Side-chain swaps in a nanobody against a bacterial thioesterase-like protein

How do you grip a surface where nonpolar side chains, exposed backbone and charged groups sit side by side? A binder has to cover the greasy parts while giving a partner to each polar group it takes away from water. That is the problem at this site on a bacterial fluoroacetyl-CoA-specific thioesterase-like domain-containing protein, and the binder is a 116-residue nanobody (VHH).

Target sequence: MKSSLVPGLTAQVSVTVDDSLTVPAVSDAYPGFADMPRVFATGYMVAFAECAAMAVIAEHLDEGESSVGIDVNISHTAATAVGMTVTAHAELLEVDGKVLSFRVSLEDEAGPIGQGSHKRAVILRDRFDAGVAKRRDSAR

Starting nanobody: QLQLVESGGGLVQAGGSLRLSCTASGSTVSMGWFRQGPGKEREFVAYINLIRGDKYYADSVKGRFTISRDNAKNTLYLQMNSLKSEDTAVYYCAAQRRNQGGRFVWGKGTRVTVSS

Predicted structure:
């Protein structure tokens, strides 16, 4: 983690909602989703908030480092139609060892659509991947 | 391109005060101060999120330094009180632009020397 990874850092990212970002398009593995309204999926709203948090820290990590999401507490308070643009904002509030706490919010052209908190952990990618493989191999 | 110009550095006796300024040539969403002492790596001093106004300080400067901004002049300040020899450094202004991710723009720095 670079010394420039400090509270108060902020970023935003934007995406235009197409059919692939709607609830029916999420996955066949999710029972009932195919029959849902064609609006921006809550799961993808959460993923996009993560993208904003990742953008906050991208230039402040060391080589071989990445981050993984470890906590999500985000409300989805308005539906966004296909063709509208969603903007996600993130602010780094606290650095506690390798744990990063963010405030996140999202909006479309009609106003706010979501807000809450998110935590990420800074990892060494190779060590993390090895740990995942070990966990899989030890499952009973 | 955003440019940051620091001023206000100089020589001051221990226990004294200085006020640093950083003028931005364009819009910013956050700004702050870092410093690099002799033989040391650059370290965080103070930072402000300009959207919410939240202020952040390194433990070594809490209670002695105050960060503030004059929106009309597009200028960031660092009021440094009760200066110590450990505060001797080149002080750098840093800022984020909207839509640049987490990337900083850096000033060229202003030197502060605290004599005992």

All structures and outcomes here are computed predictions, so real binding may differ. Numbering runs sequentially along each chain, not by an antibody scheme, and CDR1 to CDR3 are the nanobody's variable loops. Each trial makes swaps in the best design so far and is compared with it. Initially that is the starting nanobody, which the model cannot place on the target with confidence.

1. The swap Q96→Y puts an aromatic ring near the start of CDR3, where the glutamine has no reliably assigned partner. If we introduce it, what we expect to see is looser binding. The variant's placement is uncertain too, so contacts cannot explain the result, and Q96 stays.

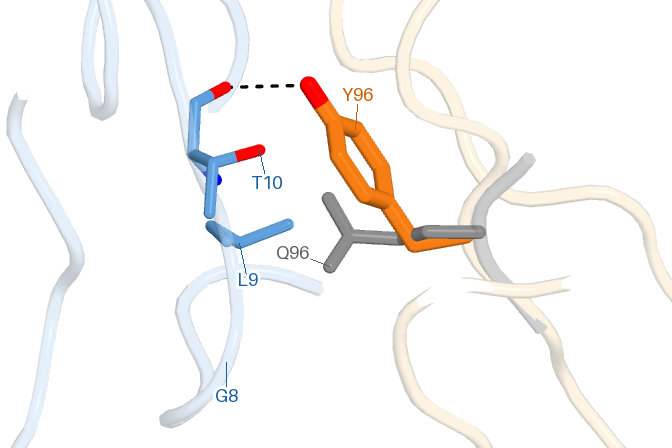
Q96→Y near target G8, L9 and T10, with the old binder laid onto the new pose (old side chain gray, new one orange, target residues blue). Throughout, dashed lines are the polar contacts of just the one model drawn; the text follows the consensus of the predictions, so the two can differ.

2. Near the other end of CDR3, F104→N trades a phenyl ring, whose contacts are unknown, for a small polar amide. What this does, basically, is reduce predicted binding. No dependable pose emerges to show why, and the swap is dropped.

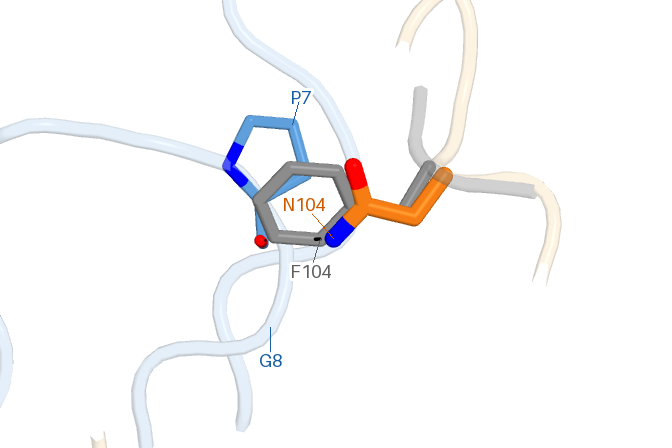
F104→N near target P7 and G8, with the old binder laid onto the new pose.

3. This trial combines V29→L in CDR1 with Q96→I and F104→S in CDR3, all at positions without established contacts. Note that the set weakens predicted affinity for the target. One end of CDR3 becomes greasier and the other more polar, but with the docking unresolved, no one swap can be blamed.

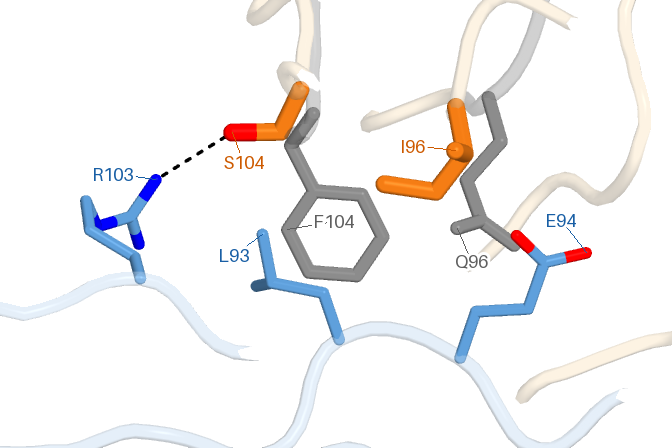
Q96→I and F104→S near target L93, E94 and R103, with the old binder laid onto the new pose.

4. Here V29→Q and S30→T alter CDR1, while Y47→W enlarges a ring at the edge of CDR2. What the old residues touch is unclear. From what the model says, the combination likely diminishes binding. All three side chains grow, but there is no trustworthy complex in which to check for crowding.

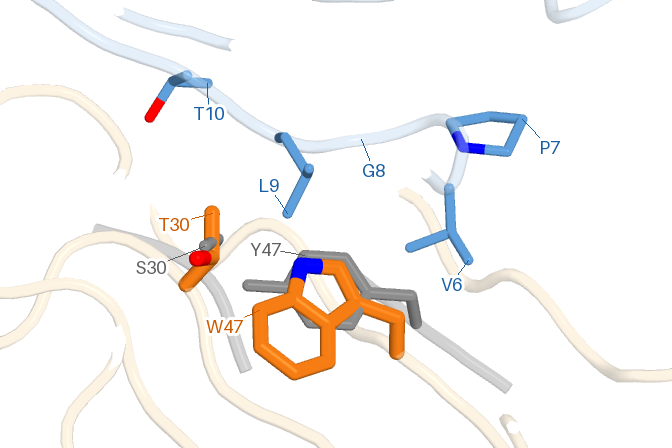
Y47→W and S30→T beside target V6, P7, G8, L9 and T10.

5. In and beside CDR2, N49→D, D54→Y and Y56→I relocate both a negative charge and an aromatic ring, replacing residues with no known partners. The summary for this set is a predicted setback. The new side chains cannot be placed reliably either, and the starting design stands.

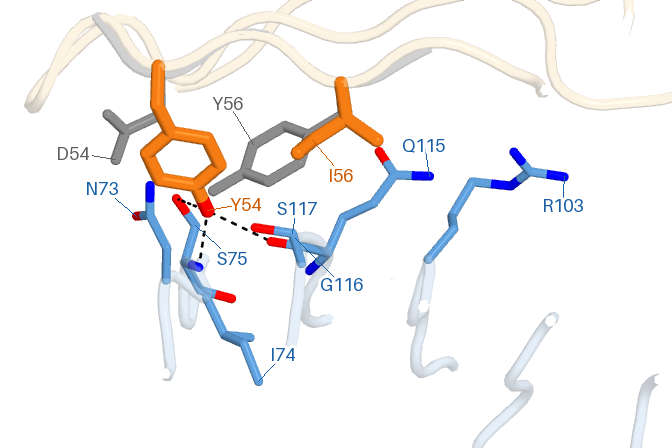
Y56→I and D54→Y near target N73, I74, S75, R103 and Q115 to S117, with the old binder laid onto the new pose.

6. Now Y56→I comes alone, substituting a branched aliphatic side chain for a tyrosine whose contacts are unresolved. Adding it to the binder should make modelled binding weaker. The pose remains doubtful, though a lone swap does suggest that the ring, the hydroxyl or both are useful here.

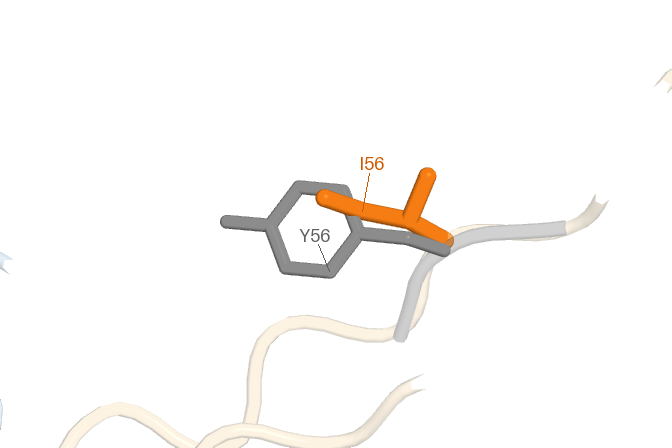
Y56→I with the old binder laid onto the new pose and no target residue close enough to draw.

7. Three swaps fall in CDR3: Q96→Y, N99→D and F104→L. None of the outgoing residues has a firm place against the target. If we introduce them together, the prediction is looser binding. The variant also lacks a convincing pose, so the effects of the new ring, the added acid and the leucine cannot be separated.

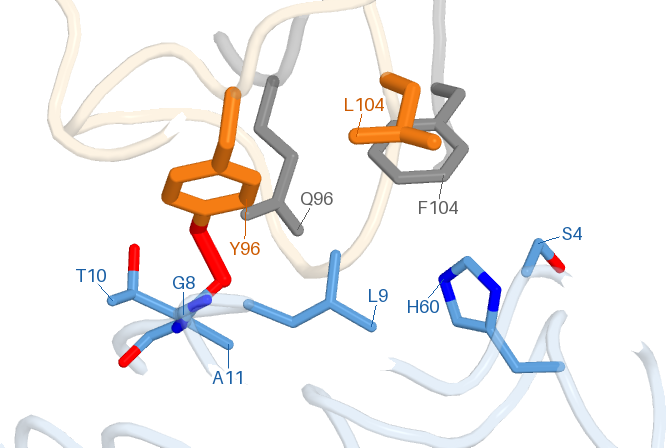
Q96→Y and F104→L beside target S4, G8 to A11 and H60.

8. This time N49→S shortens a CDR2 side chain, while Q96→F and G101→R add bulk and a positive charge to CDR3. The earlier contacts are undetermined. What the trio does in the model, basically, is reduce binding. No reliable interface appears to supply a reason.

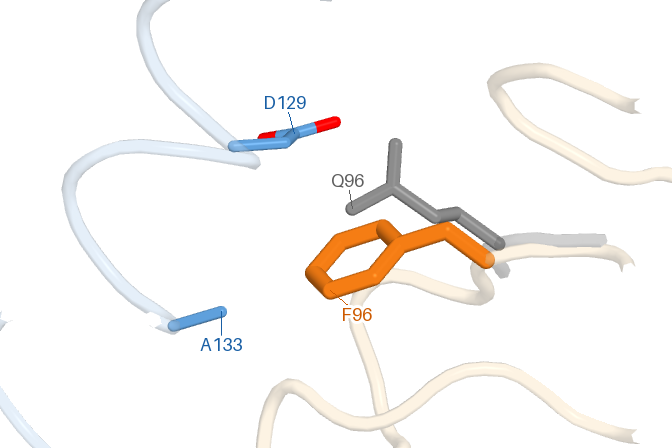
Q96→F near target D129 and A133, with the old binder laid onto the new pose.

9. With F104→Q, the binder's phenylalanine, still without a defined partner, becomes a flexible amide. Note that this weakens computed affinity. The docking stays uncertain, but asparagine and glutamine have now each lost as single swaps, which suggests that a polar amide is a poor match for this position.

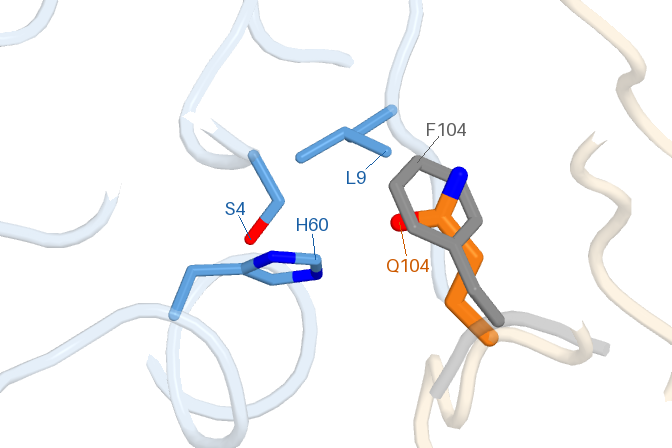
F104→Q beside target S4, L9 and H60.

10. Around CDR2, N49→D adds a charge, I51→V trims a carbon and Y56→F removes a hydroxyl. We cannot say what the original residues touch. From what the model says, these swaps likely diminish binding. Each roughly preserves shape, so altered charge or hydrogen bonding may be responsible, but there is no credible pose to confirm it.

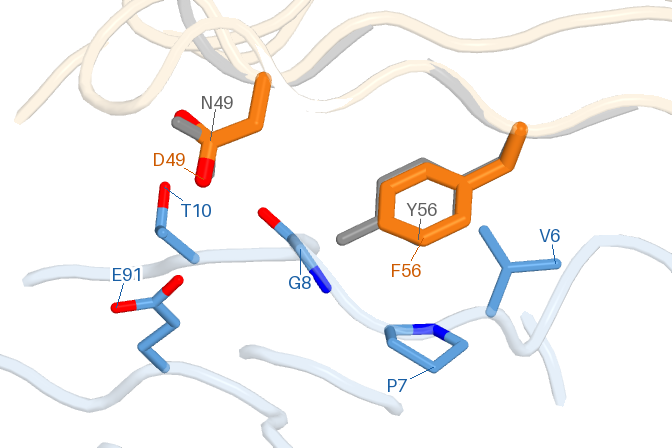
Y56→F and N49→D near target V6, P7, G8, T10 and E91, with the old binder laid onto the new pose.

11. The swap R103→Y removes a positive charge from the binder's CDR3, where the arginine's contacts are not established. In summary, it is a predicted setback. Losing a cation could matter at a site containing glutamates, although that is only a guess while the variant's position is unsettled.

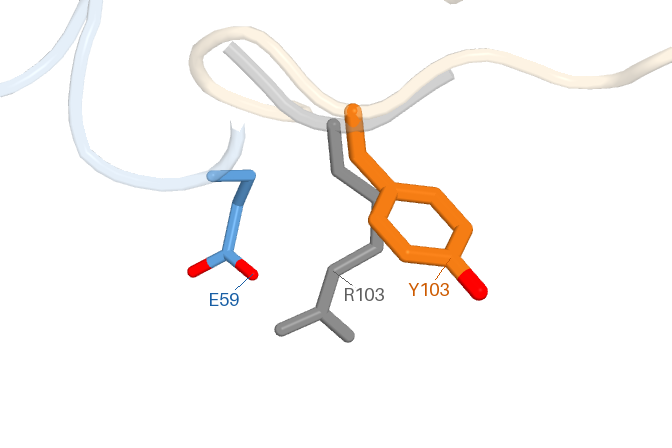
Binder R103→Y beside target E59.

12. Each loop gets a swap: S30→R in CDR1, D54→I in CDR2 and G102→S in CDR3. None of the old residues has a dependable contact. Adding these to the binder is expected to make binding weaker. Charge and backbone flexibility change together, and the uncertain complex does not tell us which matters.

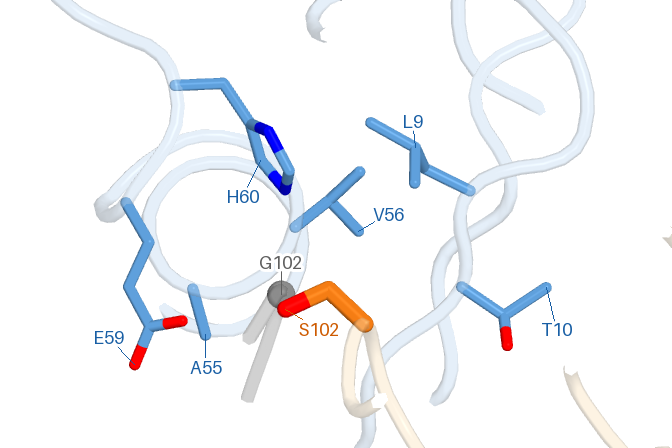
G102→S beside target L9, T10, A55, V56, E59 and H60.

13. On its own, F104→L replaces the flat ring, whose partners are unresolved, with a smaller side chain that is still hydrophobic. What it does, basically, is boost predicted binding by a large margin. The nanobody now takes a well-defined pose, with its L104 resting against target L9 and H60. A plausible reading is that this spot needs nonpolar contact, which the amides supply poorly, and accommodates leucine's shape better than phenylalanine's. The same swap is present in trial 7, so Q96→Y, N99→D or both apparently cancel its benefit there. F104→L is carried forward in the best design so far.

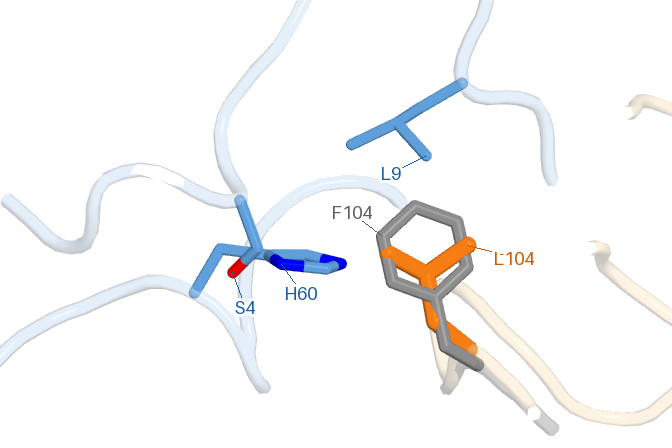
F104→L beside target S4, L9 and H60.

14. The swaps Q96→L, G101→Y and G102→L all lie in CDR3. Beforehand, binder Q96 sits against target L9 and hydrogen-bonds to the backbone of T10, while binder G101 just grazes target T10, A11 and A55. Binder G102 uses its backbone to hydrogen-bond with the backbone of target A55 and with H60. If we introduce all three, what we expect to see is much looser binding. The model can no longer place the nanobody with confidence. Leucine cannot reproduce glutamine's side-chain hydrogen bond, and bulky replacements for the glycines may distort a close-fitting loop. Either could explain the loss, and none of the swaps is kept.

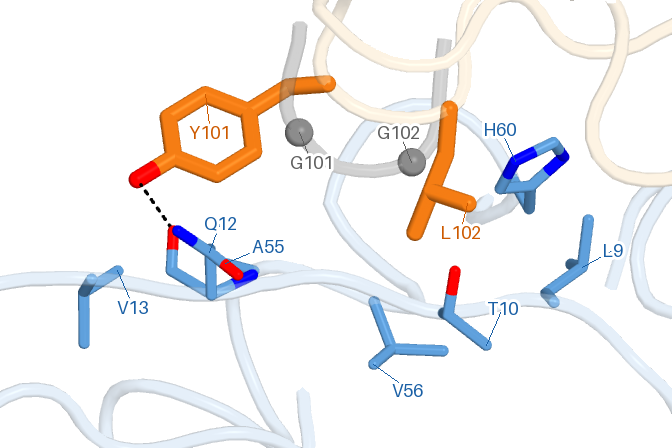
G102→L and G101→Y beside target L9, T10, Q12, V13, A55, V56 and H60.

15. This trial joins Y56→T, beside CDR2, to R98→Y and R103→G in CDR3. Binder Y56 covers target P7, G8 and L93 and hydrogen-bonds to E91. Binder R98 only brushes target Q12, while binder R103 lies along target E59 and forms a salt bridge with it. Note that the set weakens predicted affinity. Of the tyrosine's partners, T56 keeps only P7. The new Y98 finds no consistent contact, and G103 merely skims target E59 and H60. Elsewhere, binder N49 gains contact with target G8, but binder F44 loses target P7 and binder L104 loses target L9. Reduced packing and the missing polar links probably share the blame, and the set is discarded.

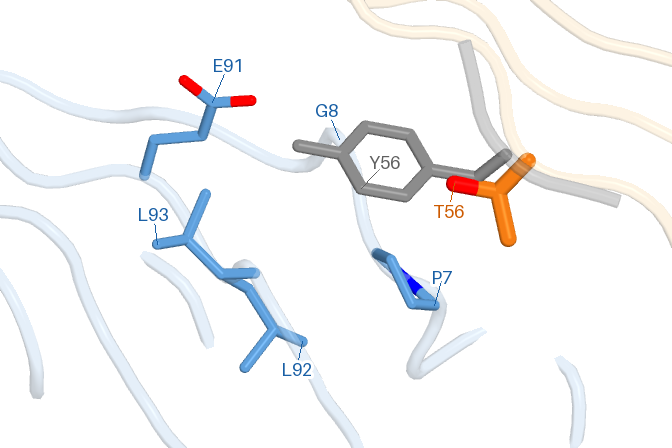
Y56→T beside target P7, G8, E91, L92 and L93.

16. The swaps I51→F, R52→S and D54→N rework CDR2. Binder I51 has only a glancing contact with target T10. Binder R52 presses against the target's R103, a like charge, and binder D54 forms a salt bridge with that arginine but sits close to the target's negative E91. From what the model says, these swaps likely enhance binding. Both S52 and N54 now hydrogen-bond to target E91, while F51 makes no lasting contact. Replacing repulsive pairings with neutral hydrogen bonds seems to be worth more than the lost salt bridge, though no variant isolates any of these swaps. All three join F104→L in the best design so far.

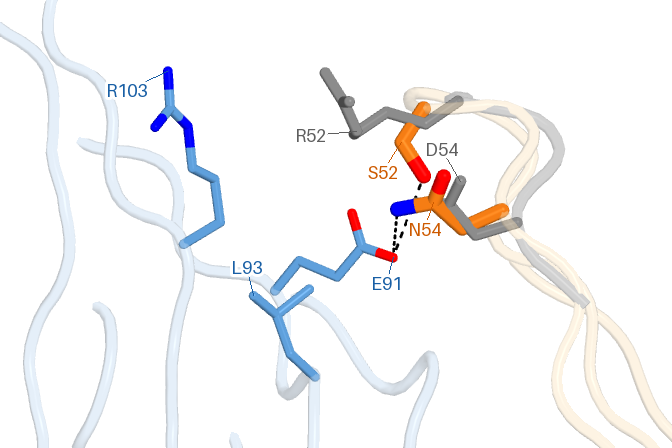
R52→S and D54→N beside target E91, L93 and R103.

17. Here S30→K changes CDR1, and Y47→P and Y56→K change the flanks of CDR2. Binder S30 lightly touches target G8, and binder Y47 lies over target V6, G8 and L9. Binder Y56 still covers target P7, G8 and L93 and bonds to E91. The summary for this set is a large predicted setback. No reliable pose survives, so the swaps are dropped. Removing both rings probably strips away much of the packing surface, and proline, which lacks a backbone NH, may also disturb the nanobody's own strand.

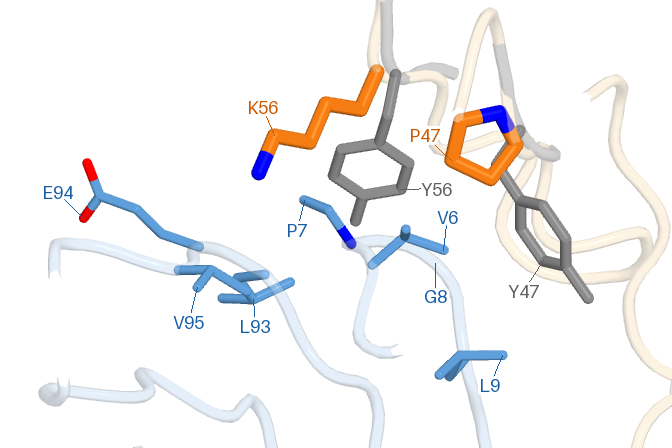
Y56→K and Y47→P near target V6 to L9 and L93 to V95, with the variant laid onto the earlier design's pose.

18. This trial combines N54→A and Y56→W around CDR2 with G102→Y in CDR3. Binder N54 and Y56 both hydrogen-bond to target E91, with the ring also covering P7, G8 and L93. The backbone of binder G102 bonds to target A55 and H60. Adding these swaps should make modelled binding much weaker. A54 hardly reaches E91, and W56 keeps the packing but bonds to the backbone of target L93 instead of E91. Y102 meets target A11, bonds to the Q12 backbone and retains the H60 link, but loses the one to A55. Hydrogen bonds from binder R42 to target S3 and binder N99 to target Q12 also vanish. The new contacts apparently cannot make up for the disrupted hydrogen bonds, and the set is not kept.

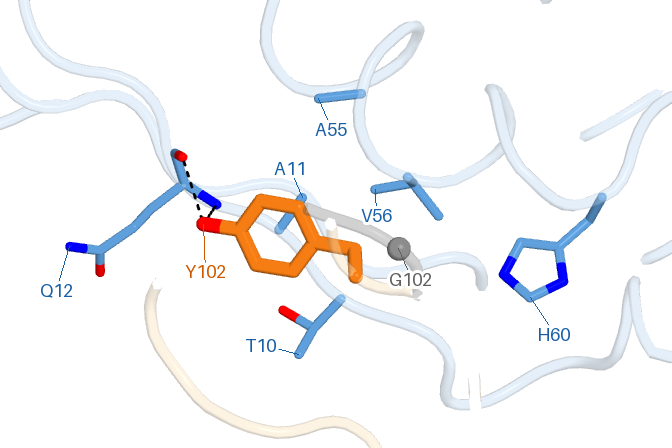
G102→Y beside target T10, A11, Q12, A55, V56 and H60.

The best design overall comes from trial 16 and carries I51→F, R52→S, D54→N and F104→L. It is predicted to bind far better than the starting nanobody, and the model is confident about its interface.

Final nanobody: QLQLVESGGGLVQAGGSLRLSCTASGSTVSMGWFRQGPGKEREFVAYINLFSGNKYYADSVKGRFTISRDNAKNTLYLQMNSLKSEDTAVYYCAAQRRNQGGRLVWGKGTRVTVSS

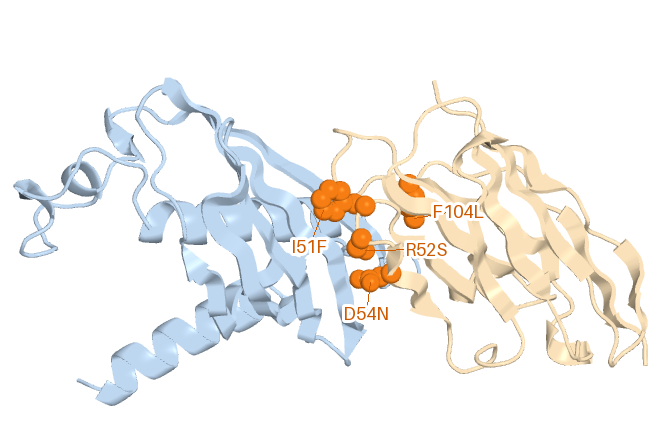
The whole final complex, with the target pale blue, the binder pale orange and the side chains that differ from the start shown as orange spheres.

So what does this target want from a binder? The predictions favor nonpolar cover over its N-terminal stretch, from S4 to T10, supplied by binder V29, F34, F44, Y47, Y56 and L104. The clearest evidence is at position 104, facing target L9 and H60, where leucine does far better than phenylalanine and the polar amides do worse. At position 56 they favor tyrosine, which offers a ring for packing and a hydroxyl for target E91.

Around that cover, the predictions favor neutral hydrogen-bonding side chains. Binder S52 and N54 engage target E91, binder N49 and Q96 reach the backbone of target G8 and T10 respectively, and binder N99 meets target Q12. The binder's backbone contributes too, with R42 bonding to target S3 and G102 to target A55 and H60. These preferences are less certain, since they rest mostly on modelled contacts and grouped swaps.

The same predictions argue against placing like charges beside target E91 and R103, removing the rings at binder positions 47 and 56, replacing binder Q96 with a hydrophobic or aromatic residue, or loading the CDR3 glycines with bulky side chains. They also favor keeping the binder's R103, although its salt bridge to target E59 is not among the final design's main contacts.